# Nanobody design against a Streptomyces DUF2267 protein

Target, a DUF2267 domain-containing protein from Streptomyces: MGEQMTPGKATQRVPRPSYGQLLEKIRYDGVYPTRRRAEEALLAVLPVLAPQLTDQGRALLADRLPDEVSALLTAEASSPSRLLTNRDFVEHVAARTGTDYAVANWDTEAVLSNLASLAGPALLPRLLAQLPAGYAALFGHAPHARAA

Starting nanobody (both chains numbered sequentially): QVQLQESGGGTVQPGGSLKLSCSAAPESDFILYSVGWFRQAPGQEREFVAGIHFVLDETYYADSVKGRFTISRDNAMNAVYLQMNSVKAEDTAVYYCAARAWKRSSGYSTLSGYWGQGTQVTVSS

Folding the sequences together gives this model.
């Protein structure tokens, strides 16, 4: 029984969750009472996100997502008039849902942090590099250990 | 699994004040990203009350509590507080804190949700 040596660990993709598994994770992280409420958050945030990404970034992210989400992300027109700041992003989500800023911010973070998890350590920094700096916080990107 | 611990619930008269606390200890493996307070009254859905974002250093409030409740943190204790002033009967609920945090051992930029068992607040004459 030979020792199997695997020195250079290639980047392992996180397995794609099913749509239901993604909704359940968002439900848990967002403290939503139901998957339907989590889905409402997802469907409010995705259309605001899609135009902010480059065509390449959007395609790469979509490859990591369940088919239902991937289809929604790639169906958006790729002609944003300008990049939104992180605050403008949240305001657009609030407008789509008819909620106040605080609720929209919580929804945005619950959704985007789950997309960040699926993007993984190889892709997420590339996406963030294309976005204004405040987006890192919305995606839950940890800059430094704060209190260990 | 890790649990947040709420405290400070109890009975308070209308117009009175109460301070809730939320802590996660020990913290050697966690870095808090954001904390939210939620509440649930009997027969109602859980609703967002207030939140604090550790990275952006911002606070957020539901319209129903704005001006009456204040969320704050103690960085040294890794604790979050909800100061409830001018309480009303409609504030009666179980209050939950929920955190999004990442563990050092879980890898990159992955936030997970954590919540406590709740603390009862009762506003009664």
């Amino acid at each position: 029984m030979g020792e199997q040596m695997t020195p250079g660990k290639a980047t392992q993709r996180v397995p794609r969750p099913s749509y239901g598994q993604l909704l359940e994770k968002i439900r848990y992280d967002g403290v939503y009472p139901t998957r339907r409420r989590a889905e409402e958050a997802l469907l409010a945030v995705l259309p605001v996100l899609a135009p902010q990404l480059t065509d390449q970034g959007r395609a790469l992210l979509a490859d990591r997502l369940p088919d239902e989400v991937s289809a929604l992300l790639t169906a958006e027109a790729s002609s944003p008039s300008r990049l939104l700041t992180n605050r403008d992003f949240v305001e657009h989500v609030a407008a789509r849902t008819g909620t106040d800023y605080a609720v929209a911010n919580w929804d945005t973070e619950a959704v985007l942090s789950n997309l960040a998890s699926l993007a993984g350590p190889a892709l997420l920094p590339r996406l963030l590099a294309q976005l204004p700096a405040g987006y890192a916080a919305l995606f839950g990107h940890a800059p430094h250990a704060r209190a260990a | 699994q890790v649990q947040l611990q709420e405290s400070g619930g109890g009975t308070v008269q209308p117009g009175g004040s109460l301070k809730l606390s939320c802590s996660a200890a020990p913290e050697s493996d966690f870095i808090l990203y954001s904390v939210g307070w939620f509440r649930q009254a009997p027969g109602q859905e859980r609703e967002f009350v207030a939140g604090i974002h550790f990275v952006l250093d911002e606070t957020y409030y539901a319209d129903s509590v704005k001006g009456r409740f204040t969320i704050s943190r103690d960085n040294a204790m890794n604790a979050v507080y909800l100061q409830m002033n001018s309480v009303k009967a409609e504030d009666t609920a179980v209050y939950y804190c929920a955190a999004r945090a990442w563990k050092r051992s879980s890898g990159y930029s992955t936030l997970s949700g954590y919540w406590g068992q709740g603390t009862q607040v009762t506003v009664s004459s």

All structures and outcomes here come from a structural model, so they are plausible predictions that no measurement has checked.

## CDR3 and CDR1 near the target's Trp106, Glu109 and tail

The first candidate changes the binder's Arg100 to Val, in CDR3, and is a far poorer predicted binder than the starting design. Arginine lies against the target's Trp106 and forms a salt bridge with its Glu109. With valine, the model cannot place the nanobody reliably, probably because a short, nonpolar side chain supplies neither the reach nor the charge.

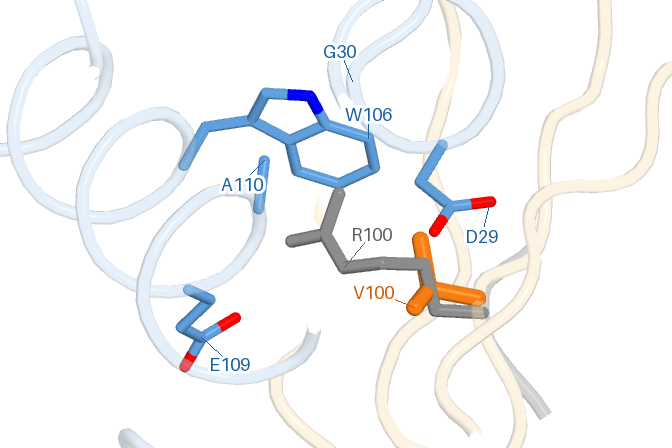
Arg100 to Val laid onto the earlier pose near Asp29, Trp106 and Glu109, with the old side chain gray, the new one orange and target residues blue. Throughout, dashed lines are the polar contacts of just the one model drawn; some don't hold up in repeat predictions, and the text doesn't count them.

Changing Ser34 to Phe, in CDR1, is computed to be unfavorable. Serine only grazes the target's Trp106 and Glu109, and the phenylalanine version has no dependable pose. A bulky ring may crowd this spot while offering the carboxylate no hydrogen bond.

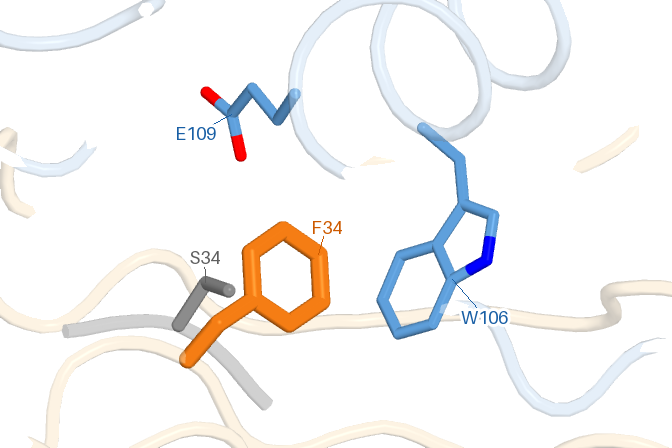
Ser34 to Phe, with the target's Trp106 and Glu109.

Ile31 to Glu, also in CDR1, is a predicted gain and becomes the current lead. Isoleucine rests against Arg146 in the target's C-terminal tail, whereas glutamate touches His144 and hydrogen-bonds to it. An acidic side chain plausibly suits this polar, basic stretch better than a hydrocarbon does.

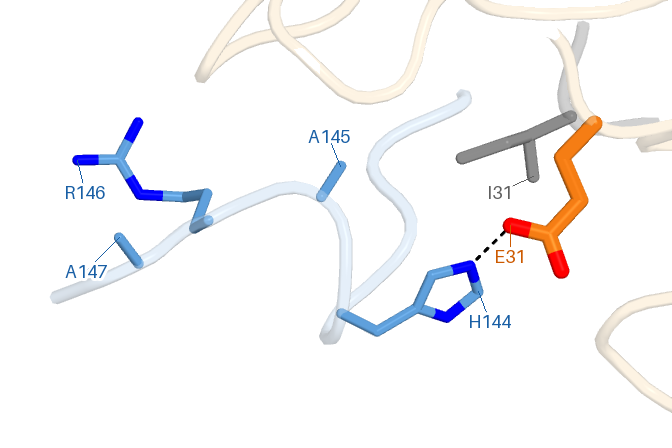
Ile31 to Glu, with target residues His144 through Ala147.

## The CDR loops and the target's central surface

The next candidate combines His53 to Asn in CDR2 with Tyr108 to Asn in CDR3, and scores above the current lead, so both changes carry forward. Asn53 keeps histidine's hydrogen bond to the target's Glu109. Tyr108 lies against the target's Pro121, while Asn108 has no lasting partner.

Elsewhere, the binder's Tyr33 gains contact with Glu109 and a hydrogen bond to the Leu138 backbone, and its Phe48 reaches the target's Val103. The interface may be settling more snugly, but neither change can be credited alone.

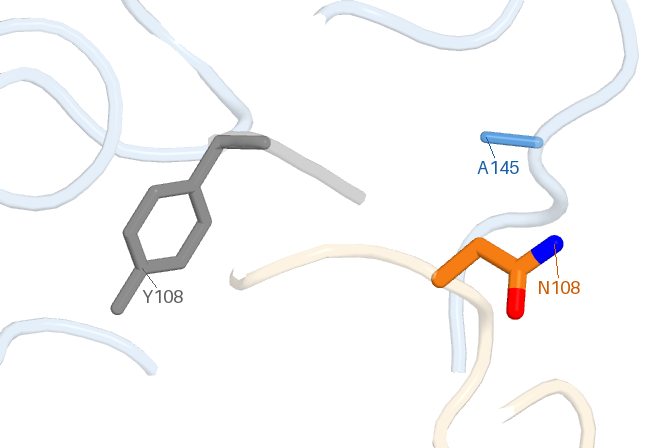
Tyr108 to Asn near the target's Ala145, with the old binder laid onto the new pose.

Tyr33 to Ser, in CDR1, is disfavored by the calculation. Tyrosine spans the target's Glu109, Ala137 and Gly140 and hydrogen-bonds to the backbone of Ala137 and Leu138. Serine merely brushes Gly140, suggesting that a hydroxyl needs the ring's reach to be useful here. The binder's Val55 picks up the target's Ala142, but its Trp102 loses a hydrogen bond to Gly140 and its Trp115 lets go of Tyr28.

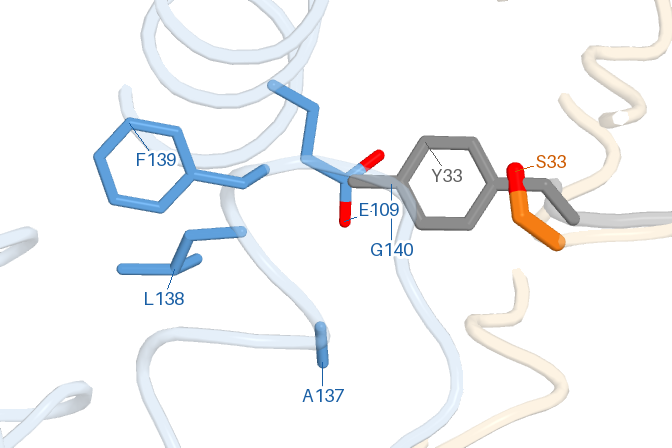
Tyr33 to Ser, with the target's Glu109 and Ala137 through Gly140.

With Gly107 to Ser, in CDR3, the prediction is essentially unchanged, and the current lead stays. Glycine makes only glancing contact with the target's Ala145, and serine finds no consistent partner. A small side chain seems to be tolerated at this edge.

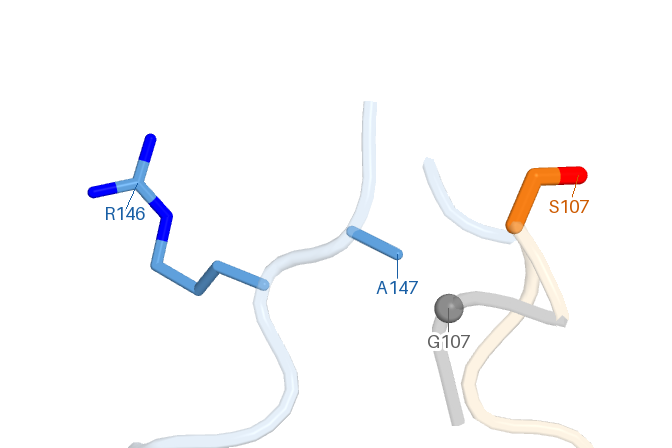
Gly107 to Ser, with the target's Arg146 and Ala147.

Changing Asn53 to Leu brings a large predicted loss. The hydrogen bond to the target's Glu109 disappears, and leucine only skims that residue and Asn105. The binder also loses the hydrogen bonds from Tyr33 to the Leu138 backbone and from Trp115 to the Tyr28 backbone, along with Arg46's contact with Val31. Leucine is close to asparagine in size, so polarity is the likely issue: histidine and asparagine can donate a hydrogen bond to the carboxylate, and leucine cannot.

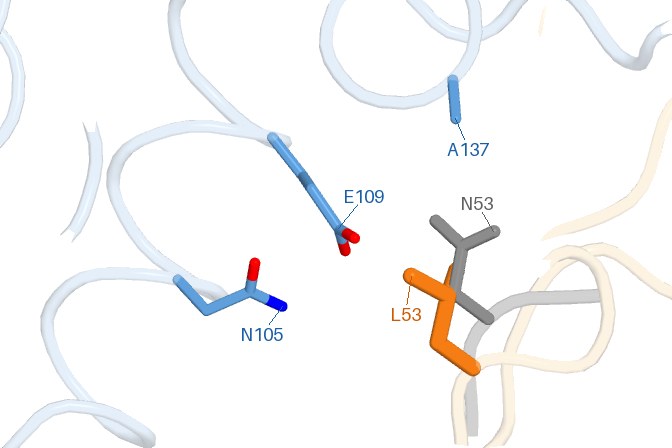
Asn53 to Leu, with the target's Asn105, Glu109 and Ala137.

Tyr60 to Ser, in CDR2, scores far below the current lead. Tyrosine covers the target's Tyr101, Ala102 and Asn105, of which serine retains only Ala102, and the pose shifts. The binder's Tyr33 gains a hydrogen bond to Glu109 but loses its bond to Leu138 and its close fit with Ala137. In the framework, the binder's Ala98 gains contact with the target's Val31 while Arg46 loses it. The broad ring apparently helps set how the whole nanobody sits on this helix.

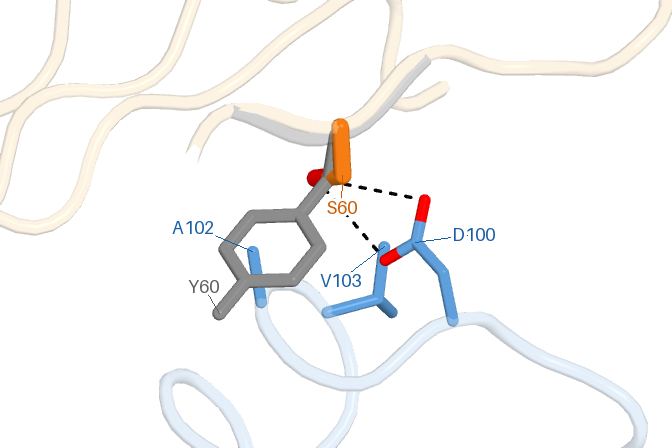
Tyr60 to Ser near the target's Asp100, Ala102 and Val103, with the old binder laid onto the new pose.

Together, Asn53 to Trp and Gly107 to Glu are computed to be strongly unfavorable. In the current lead, Asn53 hydrogen-bonds to the target's Glu109 and Gly107 sits lightly by its Ala145. This candidate has no trustworthy pose to compare. Tryptophan may be too large, or glutamate may disturb CDR3, and the pairing cannot separate those explanations.

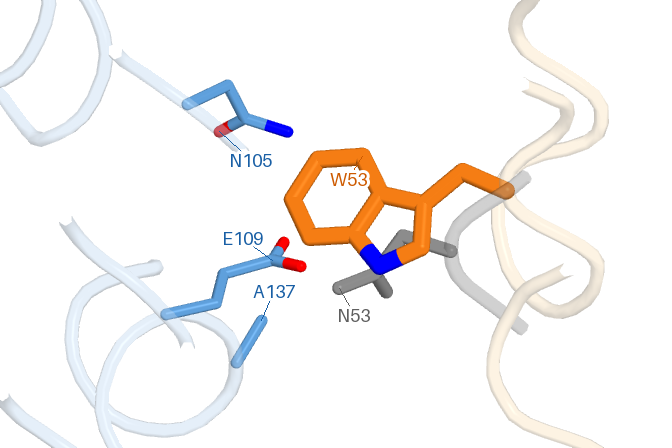
Asn53 to Trp, with the target's Asn105, Glu109 and Ala137.

Ser34 to Asn is favored by the calculation and gives the new current lead. Where serine hardly reaches either target residue, asparagine fits against Trp106 and hydrogen-bonds to Glu109. Given the phenylalanine result, this site seems to prefer a modest polar extension.

The binder's Arg100 meanwhile gives up its Glu109 salt bridge, its Trp106 contact and a hydrogen bond to the Asp29 backbone, and bonds to the target's Ser113 instead. That salt bridge thus looks dispensable once Asn34 engages Glu109.

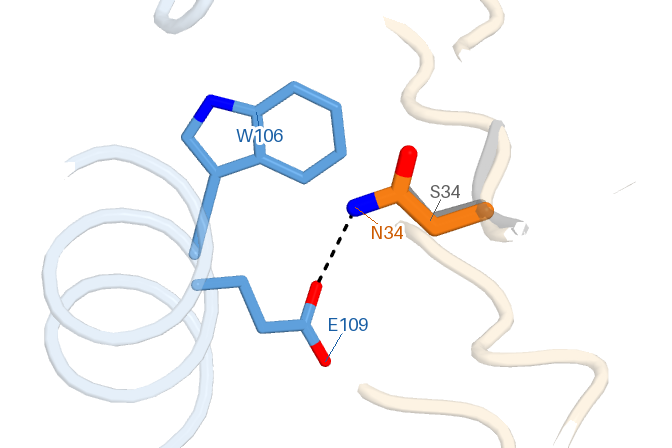
Ser34 to Asn, with the target's Trp106 and Glu109.

## The CDR3 edge and the target's Ala137 to Ala142 stretch

Asn108 to Asp makes a poorer predicted binder. Neither side chain touches the target consistently, so direct contacts do not explain the result. The binder's Arg100 regains its salt bridge with Glu109 while Trp102 loses close contact with the target's Gly140, hinting that the added charge acts through the shape of CDR3.

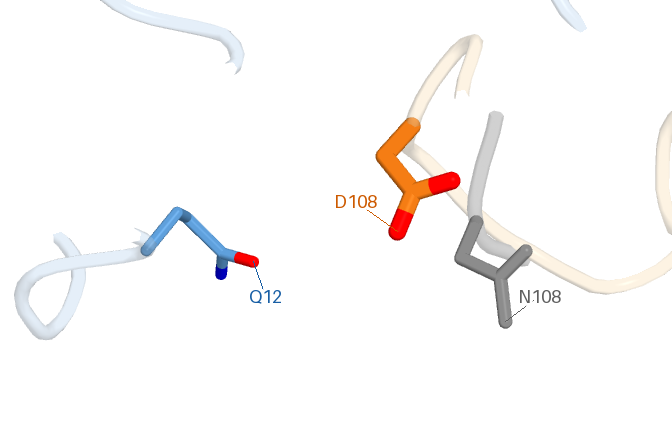
Asn108 to Asp, with the target's Gln12.

Tyr33 to His is strongly disfavored by the calculation. Histidine keeps the hydrogen bond to the target's Ala137 backbone and the contact with Gly140, but loses the Leu138 bond and the fit against Glu109 and Ala137. The binder's Arg100 leaves Ser113 and returns to Trp106 and Glu109. The shorter ring probably cannot bridge the same span as tyrosine.

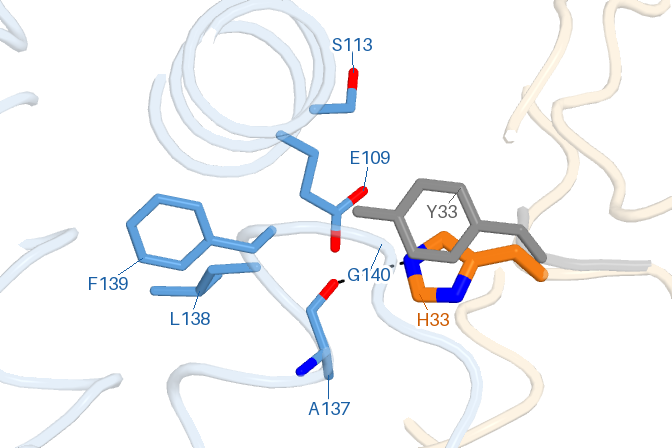
Tyr33 to His, with the target's Glu109, Ser113 and Ala137 through Gly140.

Pairing Tyr33 to His with Val35 to Ile, both in CDR1, also scores far below the current lead. Of tyrosine's target partners, His33 holds only Ala137, and Ile35 is as marginal against Trp106 as valine is. The binder's Asn34 loses its fit against Trp106, and Arg100 again trades Ser113 for Trp106 and Glu109. The extra methylene offers no evident rescue.

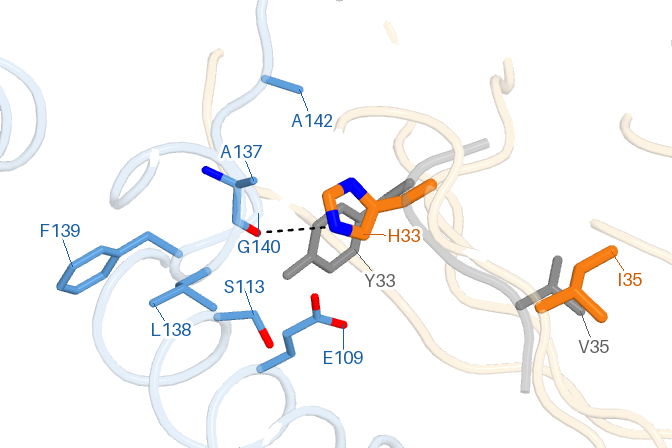
Tyr33 to His with Val35 to Ile, showing the target's Glu109, Ser113, Ala137 through Gly140, and Ala142.

Tyr33 to His with Trp102 to Tyr, in CDR3, is a predicted loss. His33 touches the target's Ala137 and Gly140 but makes none of tyrosine's backbone hydrogen bonds. Trp102 lies against Gly140 and Ala142 and bonds to the Gly140 backbone. Tyr102 keeps that bond and the Ala142 contact and adds a bond to the Ala142 backbone, though it fits less closely against Gly140.

The binder's Asn34 and Arg100 shift as in the previous candidate. The loss is milder than with His33 alone, so Tyr102 may compensate in part, but it is untested alongside Tyr33.

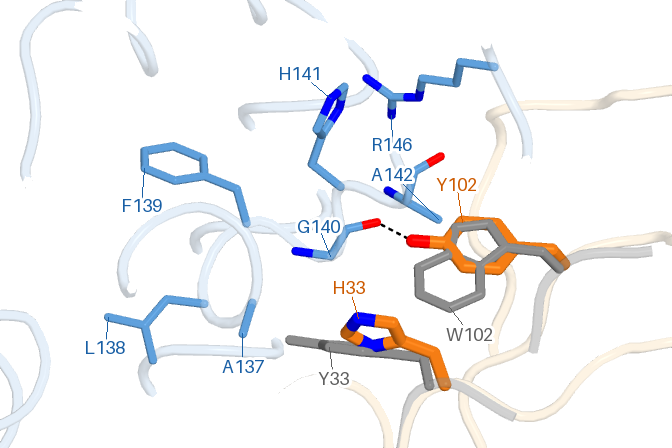
Tyr33 to His with Trp102 to Tyr, showing the target's Ala137 through Ala142, and Arg146.

Tyr33 to Arg yields a much poorer predicted binder. Arginine leaves all of tyrosine's partners and rests against the target's Ala142, forming no salt bridge with Glu109. The binder's Arg100 once more moves from Ser113 to Trp106 and Glu109. Taken with serine and histidine, this suggests that the site needs both tyrosine's rigid ring and the hydroxyl at its tip.

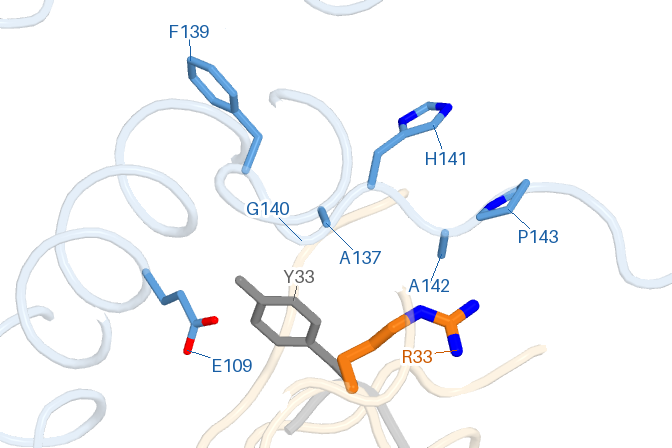
Tyr33 to Arg, with the target's Glu109, Ala137 and Phe139 through Pro143.

Gly107 to Leu is computed to be very unfavorable. Glycine has no persistent target contact in the current lead, and leucine only grazes the target's His144. The binder's Arg100 gains a hydrogen bond to the Asp29 backbone, while Tyr33 loses its bond to Leu138. These contacts hardly account for so large a loss. Since serine is tolerated earlier, a bulky side chain may be distorting the loop.

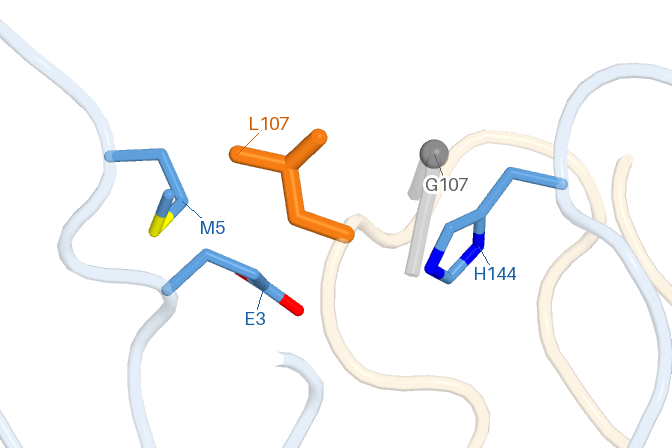
Gly107 to Leu near the target's Glu3, Met5 and His144, with the old binder laid onto the new pose.

## What the target wants from a binder

The best design carries Ile31 to Glu, Ser34 to Asn, His53 to Asn and Tyr108 to Asn. It is a far better predicted binder than the start, with a confidently modelled interface.

Its sequence: QVQLQESGGGTVQPGGSLKLSCSAAPESDFELYNVGWFRQAPGQEREFVAGINFVLDETYYADSVKGRFTISRDNAMNAVYLQMNSVKAEDTAVYYCAARAWKRSSGNSTLSGYWGQGTQVTVSS

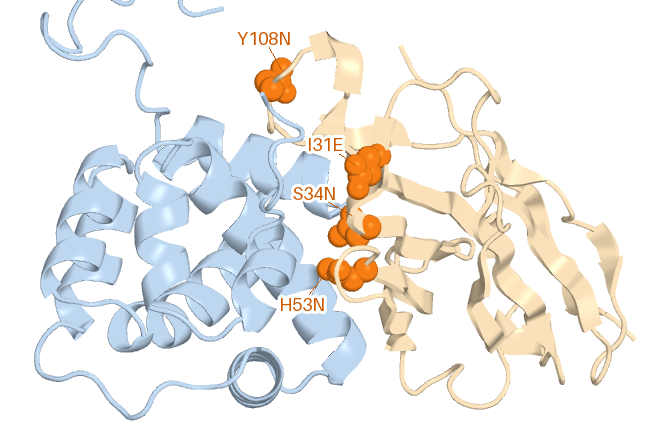
The final complex, with the target pale blue, the binder pale orange and side chains that differ from the start as orange spheres.

The predictions favor compact hydrogen-bond donors at binder positions 34 and 53, facing the target's Glu109. They also favor Tyr33 reaching the backbone of Ala137 and Leu138, and Tyr60 covering the target's Tyr101, Ala102 and Asn105. Arginine is preferred over valine at binder position 100, where it ends up against the target's Asp29 and Ser113, and an aromatic side chain at 102 meets the target's Gly140 and Ala142. The binder's Glu31 is favored too, although its His144 bond is not a steady feature of the final model.

The framework contributes through Phe38, Phe48 and Trp115, which together cover the target's Tyr28, Val31, Ala102, Val103 and Trp106. Its Glu45 also forms a salt bridge with the target's Arg37. None of these binder positions is varied, so their importance is inferred from the pose alone.

The calculations argue against hydrophobic replacements at binder positions 34 and 53, swapping out Tyr33 or shrinking Tyr60, a bulky side chain at 107, and aspartate at 108.